Antibody variants against the EIIB component of a PTS system

How can an antibody grip a surface rich in methionine? This site on the EIIB component of a phosphotransferase system (PTS) presents flexible, oily side chains mixed with polar groups, and a binder must fit the former without burying the latter unpaired.

Target: MKKILLCCAAGMSTSMVVQRMEKAAKEKNIAVEIDAVGLEEFSEQISGCDCCLLGPQIKYKLADFAPLAGKLNKPIAVINMMDYGMMNGEKILAEAISMIENARIAQ

Starting antibody Fv: VH: QVQLVQSGAEVKKPGASVKVSCKAFGYTFTESFMHWVRQAPGQGLEWVGWILLYEGNTRYAQKFQGRVTMTRDTSISTAYMELSRLRSDDTAVYYCARRDVLGGFKLDSWGQGTMVTVSS VL: DIQMTQSPSSVSASVGDRVTIACQASQYIDDFLNWYQQRPGKAPQLLIYKASNLQSGVPSRFSGSGSGTDFTLTINSLQPEDFATYYCQQNDNGVFTFGGGTKLEIK

Predicted structure:
Amino acid sequence: MKKILLCCAAGMSTSMVVQRMEKAAKEKNIAVEIDAVGLEEFSEQISGCDCCLLGPQIKYKLADFAPLAGKLNKPIAVINMMDYGMMNGEKILAEAISMIENARIAQ
Amino acid sequence: QVQLVQSGAEVKKPGASVKVSCKAFGYTFTESFMHWVRQAPGQGLEWVGWILLYEGNTRYAQKFQGRVTMTRDTSISTAYMELSRLRSDDTAVYYCARRDVLGGFKLDSWGQGTMVTVSS
Amino acid sequence: DIQMTQSPSSVSASVGDRVTIACQASQYIDDFLNWYQQRPGKAPQLLIYKASNLQSGVPSRFSGSGSGTDFTLTINSLQPEDFATYYCQQNDNGVFTFGGGTKLEIK
Repeated sequence: MKKILLCCAAGMSTSMVVQRMEKAAKEKNIAVEIDAVGLEEFSEQISGCDCCLLGPQIKYKLADFAPLAGKLNKPIAVINMMDYGMMNGEKILAEAISMIENARIAQ
Repeated sequence: QVQLVQSGAEVKKPGASVKVSCKAFGYTFTESFMHWVRQAPGQGLEWVGWILLYEGNTRYAQKFQGRVTMTRDTSISTAYMELSRLRSDDTAVYYCARRDVLGGFKLDSWGQGTMVTVSS
Repeated sequence: DIQMTQSPSSVSASVGDRVTIACQASQYIDDFLNWYQQRPGKAPQLLIYKASNLQSGVPSRFSGSGSGTDFTLTINSLQPEDFATYYCQQNDNGVFTFGGGTKLEIK
């Protein structure tokens, strides 16, 4: 089971992105759990996840969140704005999985 | 208040090109897509394409591929659609419509429309 | 491309009536369907998104339902200002398609 934290500004696209990622995971037989949270939940939630993806409209939080994620050896990245706006769940999921696998190899 | 203001009506001959502008007010221009949708007289809505205003990436409906170019100038919050090799059946009202990156696939604000008439 | 079929192409009704407009997709589209209202001589306006969610400012007499391929827009207690043409719209991997429209006329 891979646990992905999606930290985004509130909006309709967030729920659609999660749905599209879950659909892609089912089609590929990948066990995932995706939790979408706001900015205030990041610090509390990141330790229980394998990676964090930031929505593009909160890209400015990367500088604040990356040190916290790094101390816990949790990869963090900003979702590409095109992928987010297209709700390309397959590509977003593939990037999250790649981040998790690369972090596990480096351990 | 989101507002989209389009350029004025155009009359063109077959074979010419037209460039329609859409100036945006009241929101962060670059955190959205601009869609173009046309409507021939008495007909329904037909999607032409979109541009992601942050990066300039585009997608066009297949029937317009090779004839349409969508661009933007972020310094003046303006999107453009240029249609070349015009035919009489390109006569239509051309709308710009905003899709916020966080708003799903909904087109939540529309311009007033630009009438493009193609006649000999 | 996914084809969207609206029915009826036109409908006449009286103020106070309940009107139902149908939209059918040629392929399954989950609930990723939007409805627009276009009054004569005006630009379209978003009415309902993701099958059943009312856009801000839309009266509660409008409702949407459906998933998969069959969708409906319902107007309960029709008002004079509801004279318009109604369009459904879907997105398939970034390609947008509109239905042919349903013109609503008051008797």

All structures here are computed, and every verdict on binding comes from a prediction about the interface rather than a measurement. Antibody residues are marked heavy or light and numbered sequentially along each chain. Each mutant is built on and compared with the baseline, the best design so far.

1. Q: Heavy Phe33, in CDR-H1, rests against target Met82, Gly85 and Met86. What does heavy F33D do? A: It is predicted to be deleterious and is dropped. No reliable pose emerges, but a charged carboxylate is probably a poor substitute for a ring among methionines.

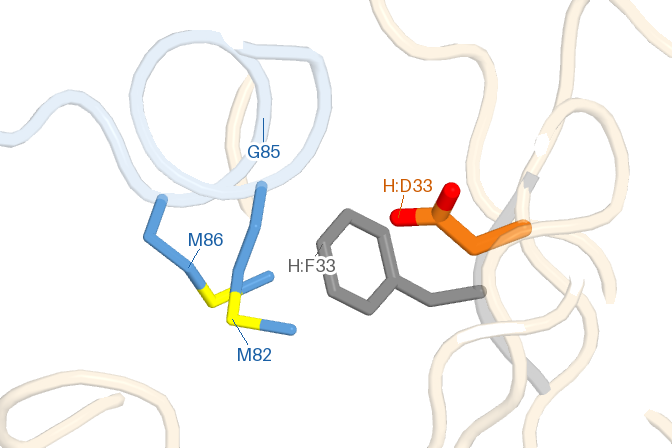
Heavy F33D is shown with target Met82, Gly85 and Met86, the old side chain in gray, the new in orange and the target in blue. Dashes in these pictures mark polar contacts in a single prediction; the text follows the consensus of the predictions, so the two can differ.

2. Q: What about heavy L102P+G104Y with light N91R? In CDR-H3, the heavy Leu102 backbone hydrogen-bonds to target Met12 and Ser13, and its side chain meets Gln57 and Tyr84. Heavy Gly104 bonds to target Ser13, and light Asn91 grazes target Arg20. A: The model finds binding far less likely, so the baseline stays. The pose is uncertain. Proline, lacking a backbone NH, might disrupt the loop's bonding, but no mutation is isolated.

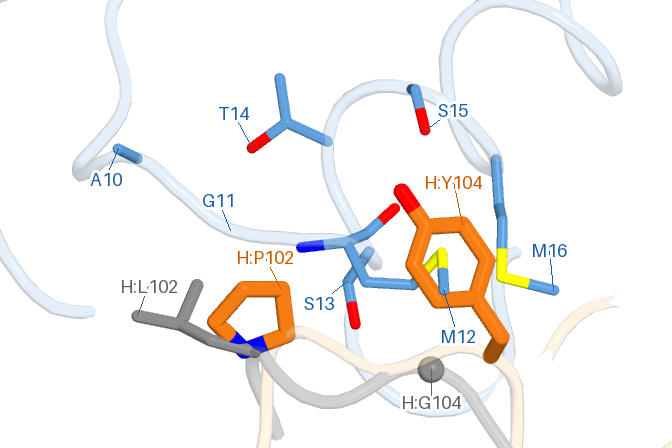
Heavy L102P+G104Y is laid onto the baseline pose near target Met12, Ser13 and Met16.

3. Q: How does heavy L102F fare, replacing that same leucine beside target Gln57 and Tyr84? A: Predicted to be beneficial, it becomes the baseline. Heavy Phe102 keeps both neighbors and a bond to target Ser13, and adds target Pro56, though the backbone-to-backbone bonds disappear. The broader ring probably fills this spot better.

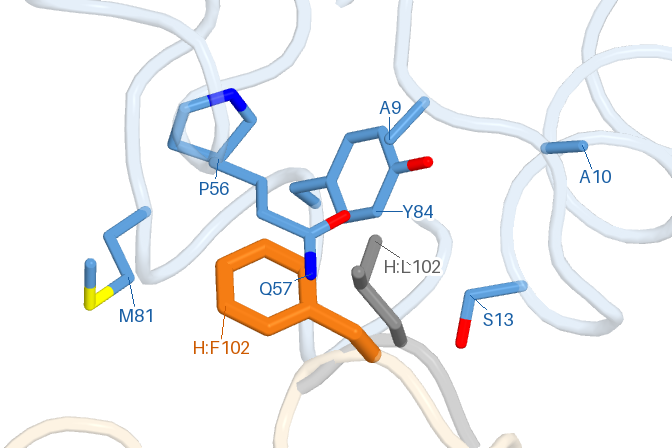
Heavy L102F appears among target Ser13, Pro56, Gln57 and Tyr84.

4. Q: Heavy Phe33 now touches target Met82 and Gly85. What follows from heavy F33L? A: Binding is far less likely, by the model, and phenylalanine stays. There is no trustworthy pose, but the result suggests that hydrophobicity alone is insufficient here.

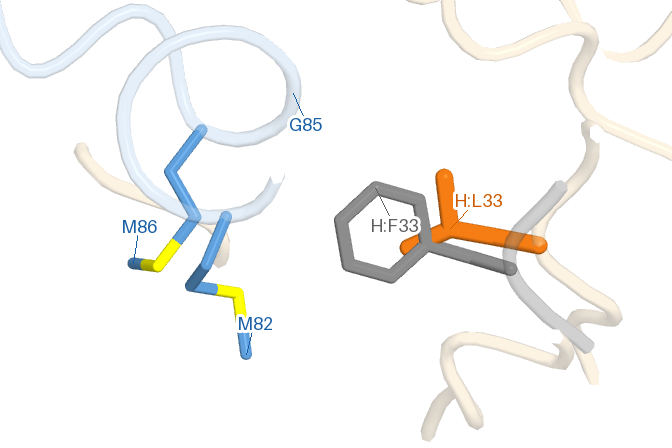
Heavy F33L is drawn with target Met82, Gly85 and Met86.

5. Q: Heavy Asn57, in CDR-H2, lies against target Met82. What is the effect of heavy N57D? A: It is predicted to be deleterious and is set aside. Aspartate keeps the contact with a similar shape, so the likely cost is a charge beside a nonpolar side chain.

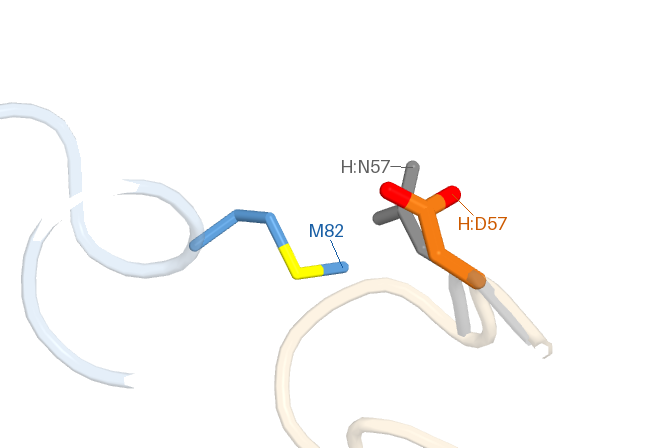
Heavy N57D is shown beside target Met82.

6. Q: How does heavy W50F+E55N+V101W compare? Heavy Trp50 touches target Met82 and Met86, heavy Glu55 skims target Asn80 and Met82, and heavy Val101 meets target Met81 while its backbone bonds to Ser13. A: The prediction is strongly deleterious, leaving the baseline unchanged. Without a dependable pose, lost packing at heavy position 50 cannot be distinguished from crowding at 101.

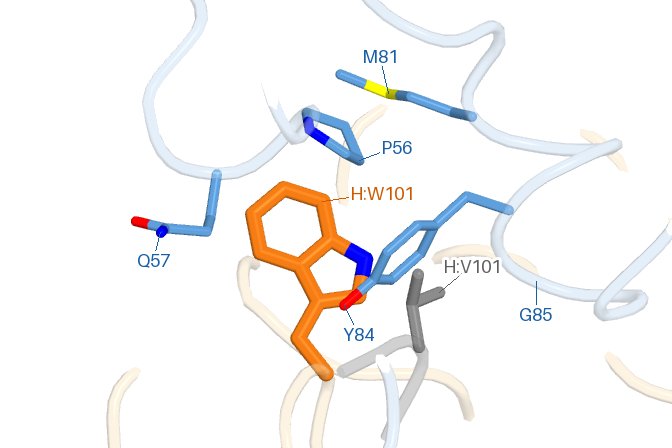
Heavy V101W appears with target Pro56, Gln57, Met81, Tyr84 and Gly85.

7. Q: What happens with heavy F33N+L52M+G104M? Heavy Phe33 and Leu52 both contact target Met82, the former also Gly85, and the heavy Gly104 backbone bonds to target Ser13. A: This mutant is far less likely to bind, by the model, and is discarded. Its placement is unresolved. Losing the ring at heavy position 33 may contribute, as the single mutants suggest.

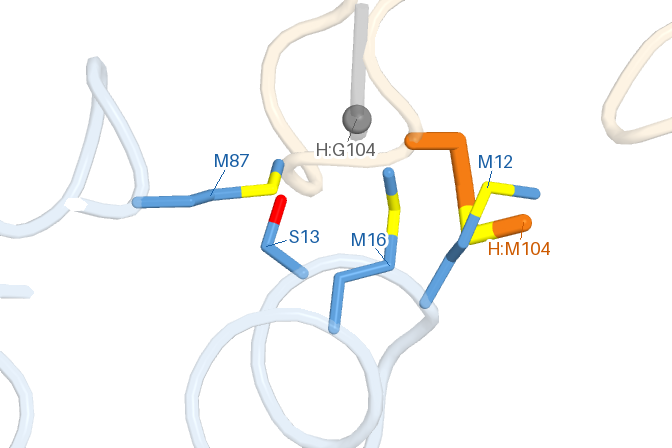
Heavy G104M is laid onto the baseline pose near target Met12, Ser13, Met16 and Met87.

8. Q: And heavy F33V+Y54H with light F32Y? Heavy Phe33 covers target Met82 and Gly85, heavy Tyr54 touches target Met81, and light Phe32, in CDR-L1, lies along target Met16, Gln19 and Arg20. A: The set is predicted to be strongly deleterious and is not kept. No pose is convincing. The missing heavy Phe33 ring is again a suspect, though the other mutations may matter.

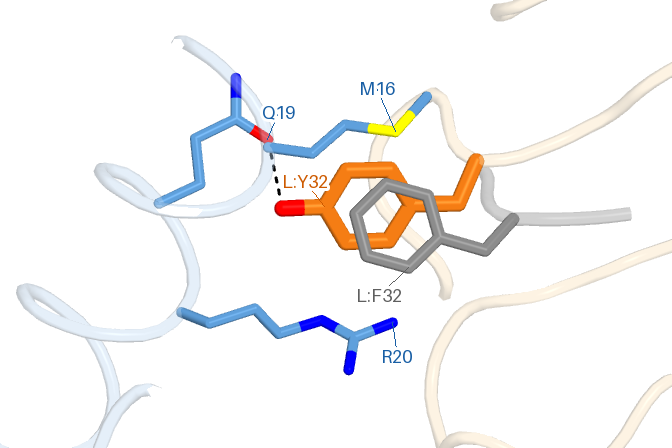
Light F32Y is drawn with target Met16, Gln19 and Arg20.

9. Q: Where does heavy F33Y+E55S+F102I rank? Heavy Phe33 meets target Met82 and Gly85, heavy Glu55 hardly reaches the target, and heavy Phe102 contacts target Ser13, Pro56, Gln57 and Tyr84. A: The model makes binding far less likely, and the baseline holds. No firm pose is available. Since phenylalanine outranks leucine at heavy position 102, isoleucine there is a plausible but unproven cause.

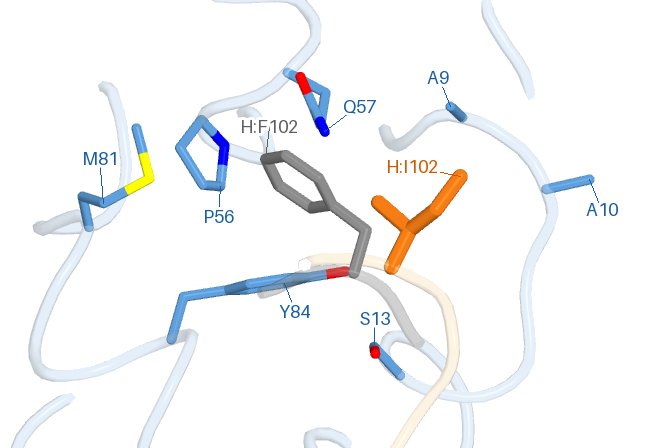
Heavy F102I appears among target Ser13, Pro56, Gln57 and Tyr84.

10. Q: Heavy Arg99, in CDR-H3, hydrogen-bonds to the backbone of target Gly85. What does heavy R99S change? A: It is predicted to be neutral and is not adopted. Serine makes no lasting contact, and some packing elsewhere is lost, while light Tyr28 reaches target Lys23. The arginine appears dispensable.

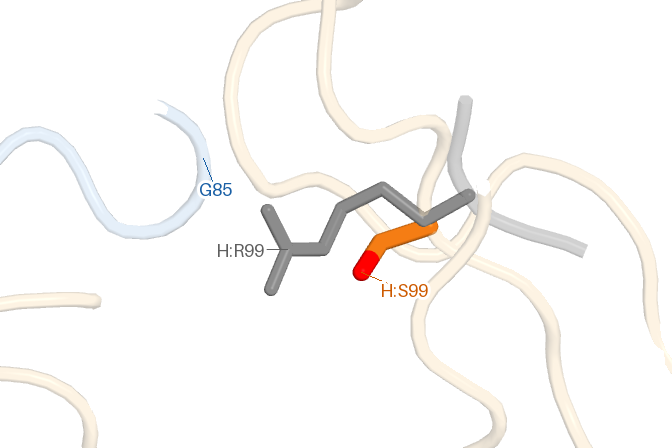
Heavy R99S is shown with target Gly85.

11. Q: Heavy Gly104 bonds to target Ser13, and heavy Phe105 sits against target Met16, Met86 and Met87. What comes of heavy G104I+F105I? A: Binding becomes less likely, by the model, so neither is kept. Heavy Ile104 touches target Met12 and Met16, but heavy Ile105 retains only target Met87. Backbone bonds from heavy positions 101, 103 and 104 to target Ser13 vanish, suggesting that the branched residues distort the loop.

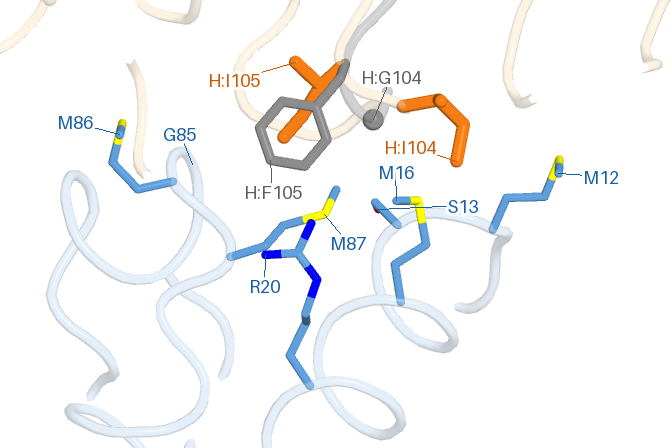
Heavy G104I+F105I appears with target Met12, Ser13, Met16, Met86 and Met87.

12. Q: Heavy Asn57 touches target Met82, while light Gly94, in CDR-L3, only brushes target Met86. What about heavy N57V with light G94M? A: The predicted effect is neutral, and the baseline remains. Valine keeps target Met82 and the new methionine engages Met86, but heavy Phe33 and Phe105 lose those respective contacts. Gains and losses may cancel.

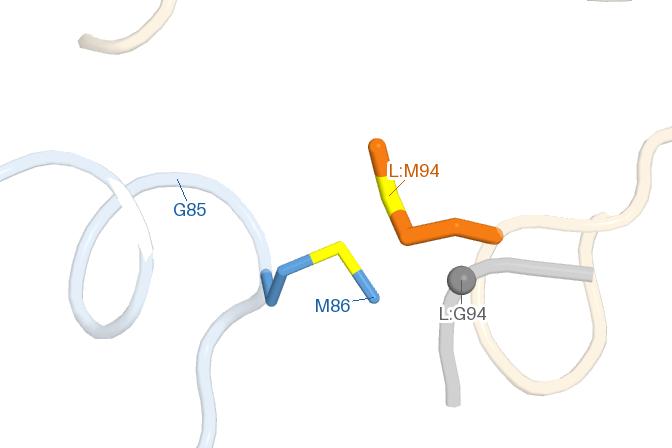
Light G94M is drawn beside target Gly85 and Met86.

13. Q: Heavy Leu52, in CDR-H2, contacts target Met82, and light Asn91, in CDR-L3, scarcely meets target Arg20. How does heavy L52F with light N91E fare? A: The pair is predicted to be strongly beneficial and joins the baseline. Heavy Phe52 spans target Met81 and Met82, although heavy Tyr54 loses Met81, and light Glu91 forms a salt bridge with target Arg20. Wider packing and charge pairing could both help, but neither is tested alone.

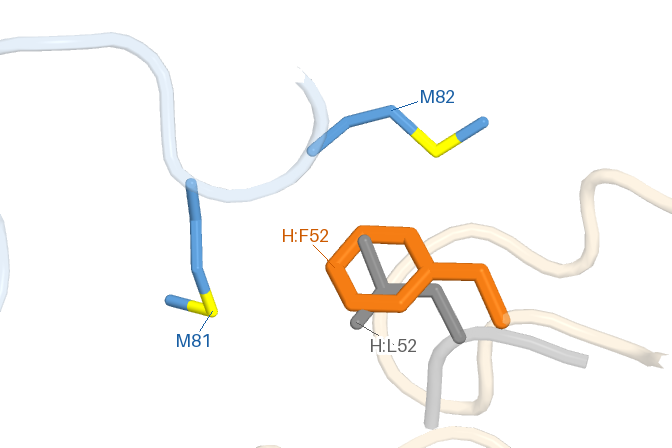
Heavy L52F is shown with target Met81 and Met82.

14. Q: What results from heavy F102Y+F105Y with light G94W? Heavy Phe102 lies against target Pro56, Gln57 and Tyr84, and heavy Phe105 against target Met16, Arg20, Met86 and Met87. Light Gly94 grazes target Met86. A: The mutant is less likely to bind, by the model, and is dropped. Heavy Tyr105 hydrogen-bonds to target Arg20, and both it and light Trp94 bond to the target Met86 backbone, while light Lys50 loses a bond to target Gln19. These mostly richer contacts do not explain the decline.

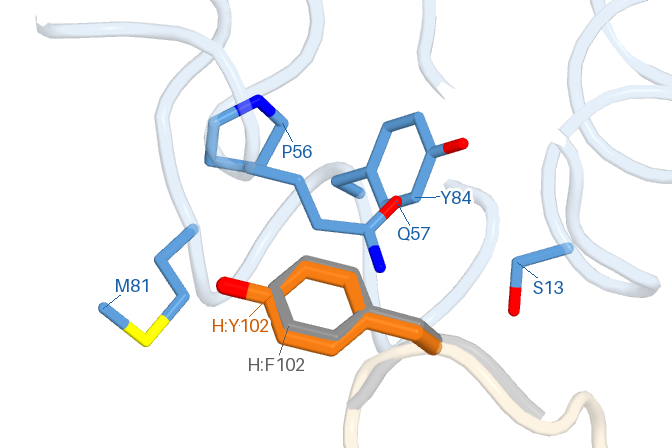
Heavy F102Y appears among target Ser13, Pro56, Gln57, Met81 and Tyr84.

15. Q: How does light D31S+Y49K+G94L compare? Light Asp31 and Gly94 make glancing contact with target Gln19 and Met86 respectively, and light Tyr49, in the framework, leans on target Met12. A: It is predicted to be strongly deleterious, so the baseline stands. Light Ser31 has no stable partner, light Lys49 still meets target Met12, and light Leu94 reaches target Met86. Charge beside methionine may be costly, but the contacts do not settle it.

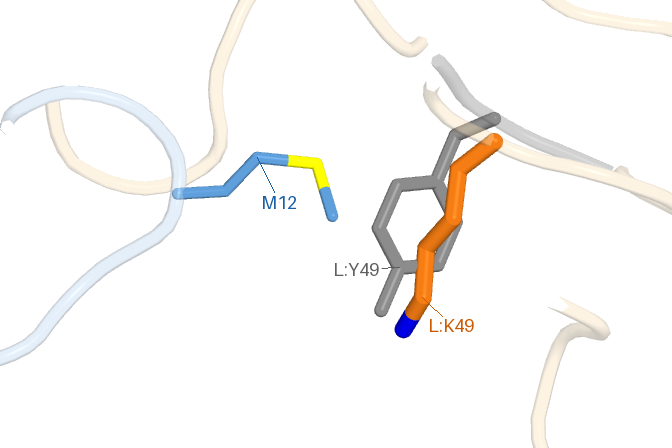
Light Y49K is drawn beside target Met12.

16. Q: What does heavy F33Y+R99Q+G103D do? Heavy Phe33 covers target Met82, Gly85 and Met86, heavy Arg99 bonds to target Gly85, and heavy Gly103 skims target Ser13. A: Binding is more likely, by the model, and this becomes the baseline. Heavy Tyr33 keeps the packing and adds hydrogen bonds to the target backbone at Met82 and Met86. Heavy Gln99 preserves the bond to target Gly85, and the heavy Asp103 backbone bonds to target Ser13. The added bonds may help, but heavy F33Y also occurs in mutant 9 and cannot take sole credit.

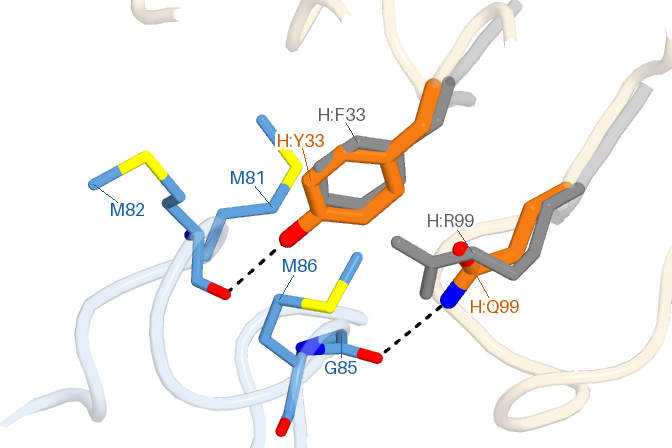
Heavy F33Y+R99Q is shown with target Met81, Met82, Gly85 and Met86.

17. Q: Heavy Trp50 spans target Met82 and Met86, and heavy Asn57 adjoins target Met82. What happens with heavy W50M+N57F? A: Predicted to be strongly deleterious, the pair is rejected. Heavy Phe57 touches target Met82, but heavy Met50 keeps only target Met86, and heavy Tyr33 also loses Met82. Tryptophan's broad ring may organize this patch, or the new phenylalanine may crowd it.

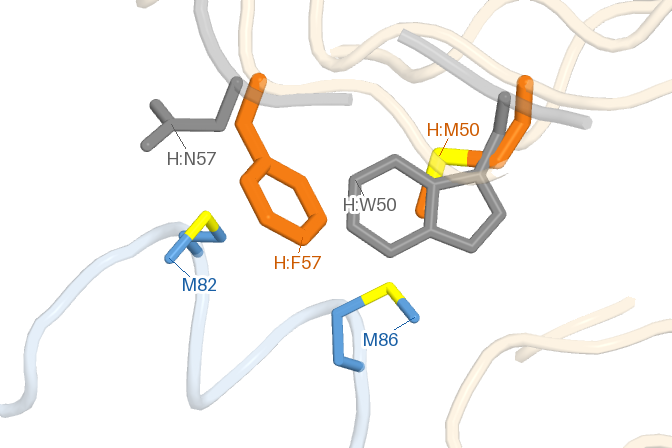
Heavy W50M+N57F appears with target Met82 and Met86.

The best design overall is mutant 16, which the model rates far more likely to bind than the start. It carries heavy F33Y+L52F+R99Q+L102F+G103D and light N91E, and its predicted interface is confident.

Final sequence: VH: QVQLVQSGAEVKKPGASVKVSCKAFGYTFTESYMHWVRQAPGQGLEWVGWIFLYEGNTRYAQKFQGRVTMTRDTSISTAYMELSRLRSDDTAVYYCARQDVFDGFKLDSWGQGTMVTVSS VL: DIQMTQSPSSVSASVGDRVTIACQASQYIDDFLNWYQQRPGKAPQLLIYKASNLQSGVPSRFSGSGSGTDFTLTINSLQPEDFATYYCQQEDNGVFTFGGGTKLEIK

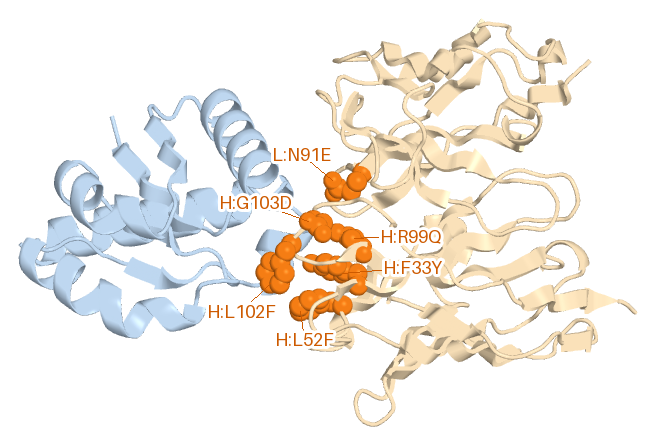
The whole final complex is shown with the target in pale blue, the antibody in pale orange and the side chains that differ from the start as orange spheres.

What does this target want from a binder? The predictions favor aromatic rings against its methionines: heavy Tyr33, Trp50, Phe52 and Tyr54 over target Met81, Met82 and Met86, and heavy Phe105 with light Phe32 and Tyr49 around target Met12, Met16 and Met87. Single mutations support a ring at heavy position 33 and phenylalanine at heavy position 102, beside target Pro56, Gln57 and Tyr84. The other ring preferences rest on combined mutations.

Among polar contacts, the predictions favor a CDR-H3 backbone that bonds to target Ser13 through heavy positions 101 to 104, and an acid at light position 91 facing target Arg20. Heavy position 99 appears tolerant. They disfavor aspartate at heavy positions 33 and 57 and leucine at heavy position 33, as well as combinations that replace heavy Trp50 or light Tyr49, or put bulk at heavy Gly104. Extra contacts alone do not guarantee better predicted binding.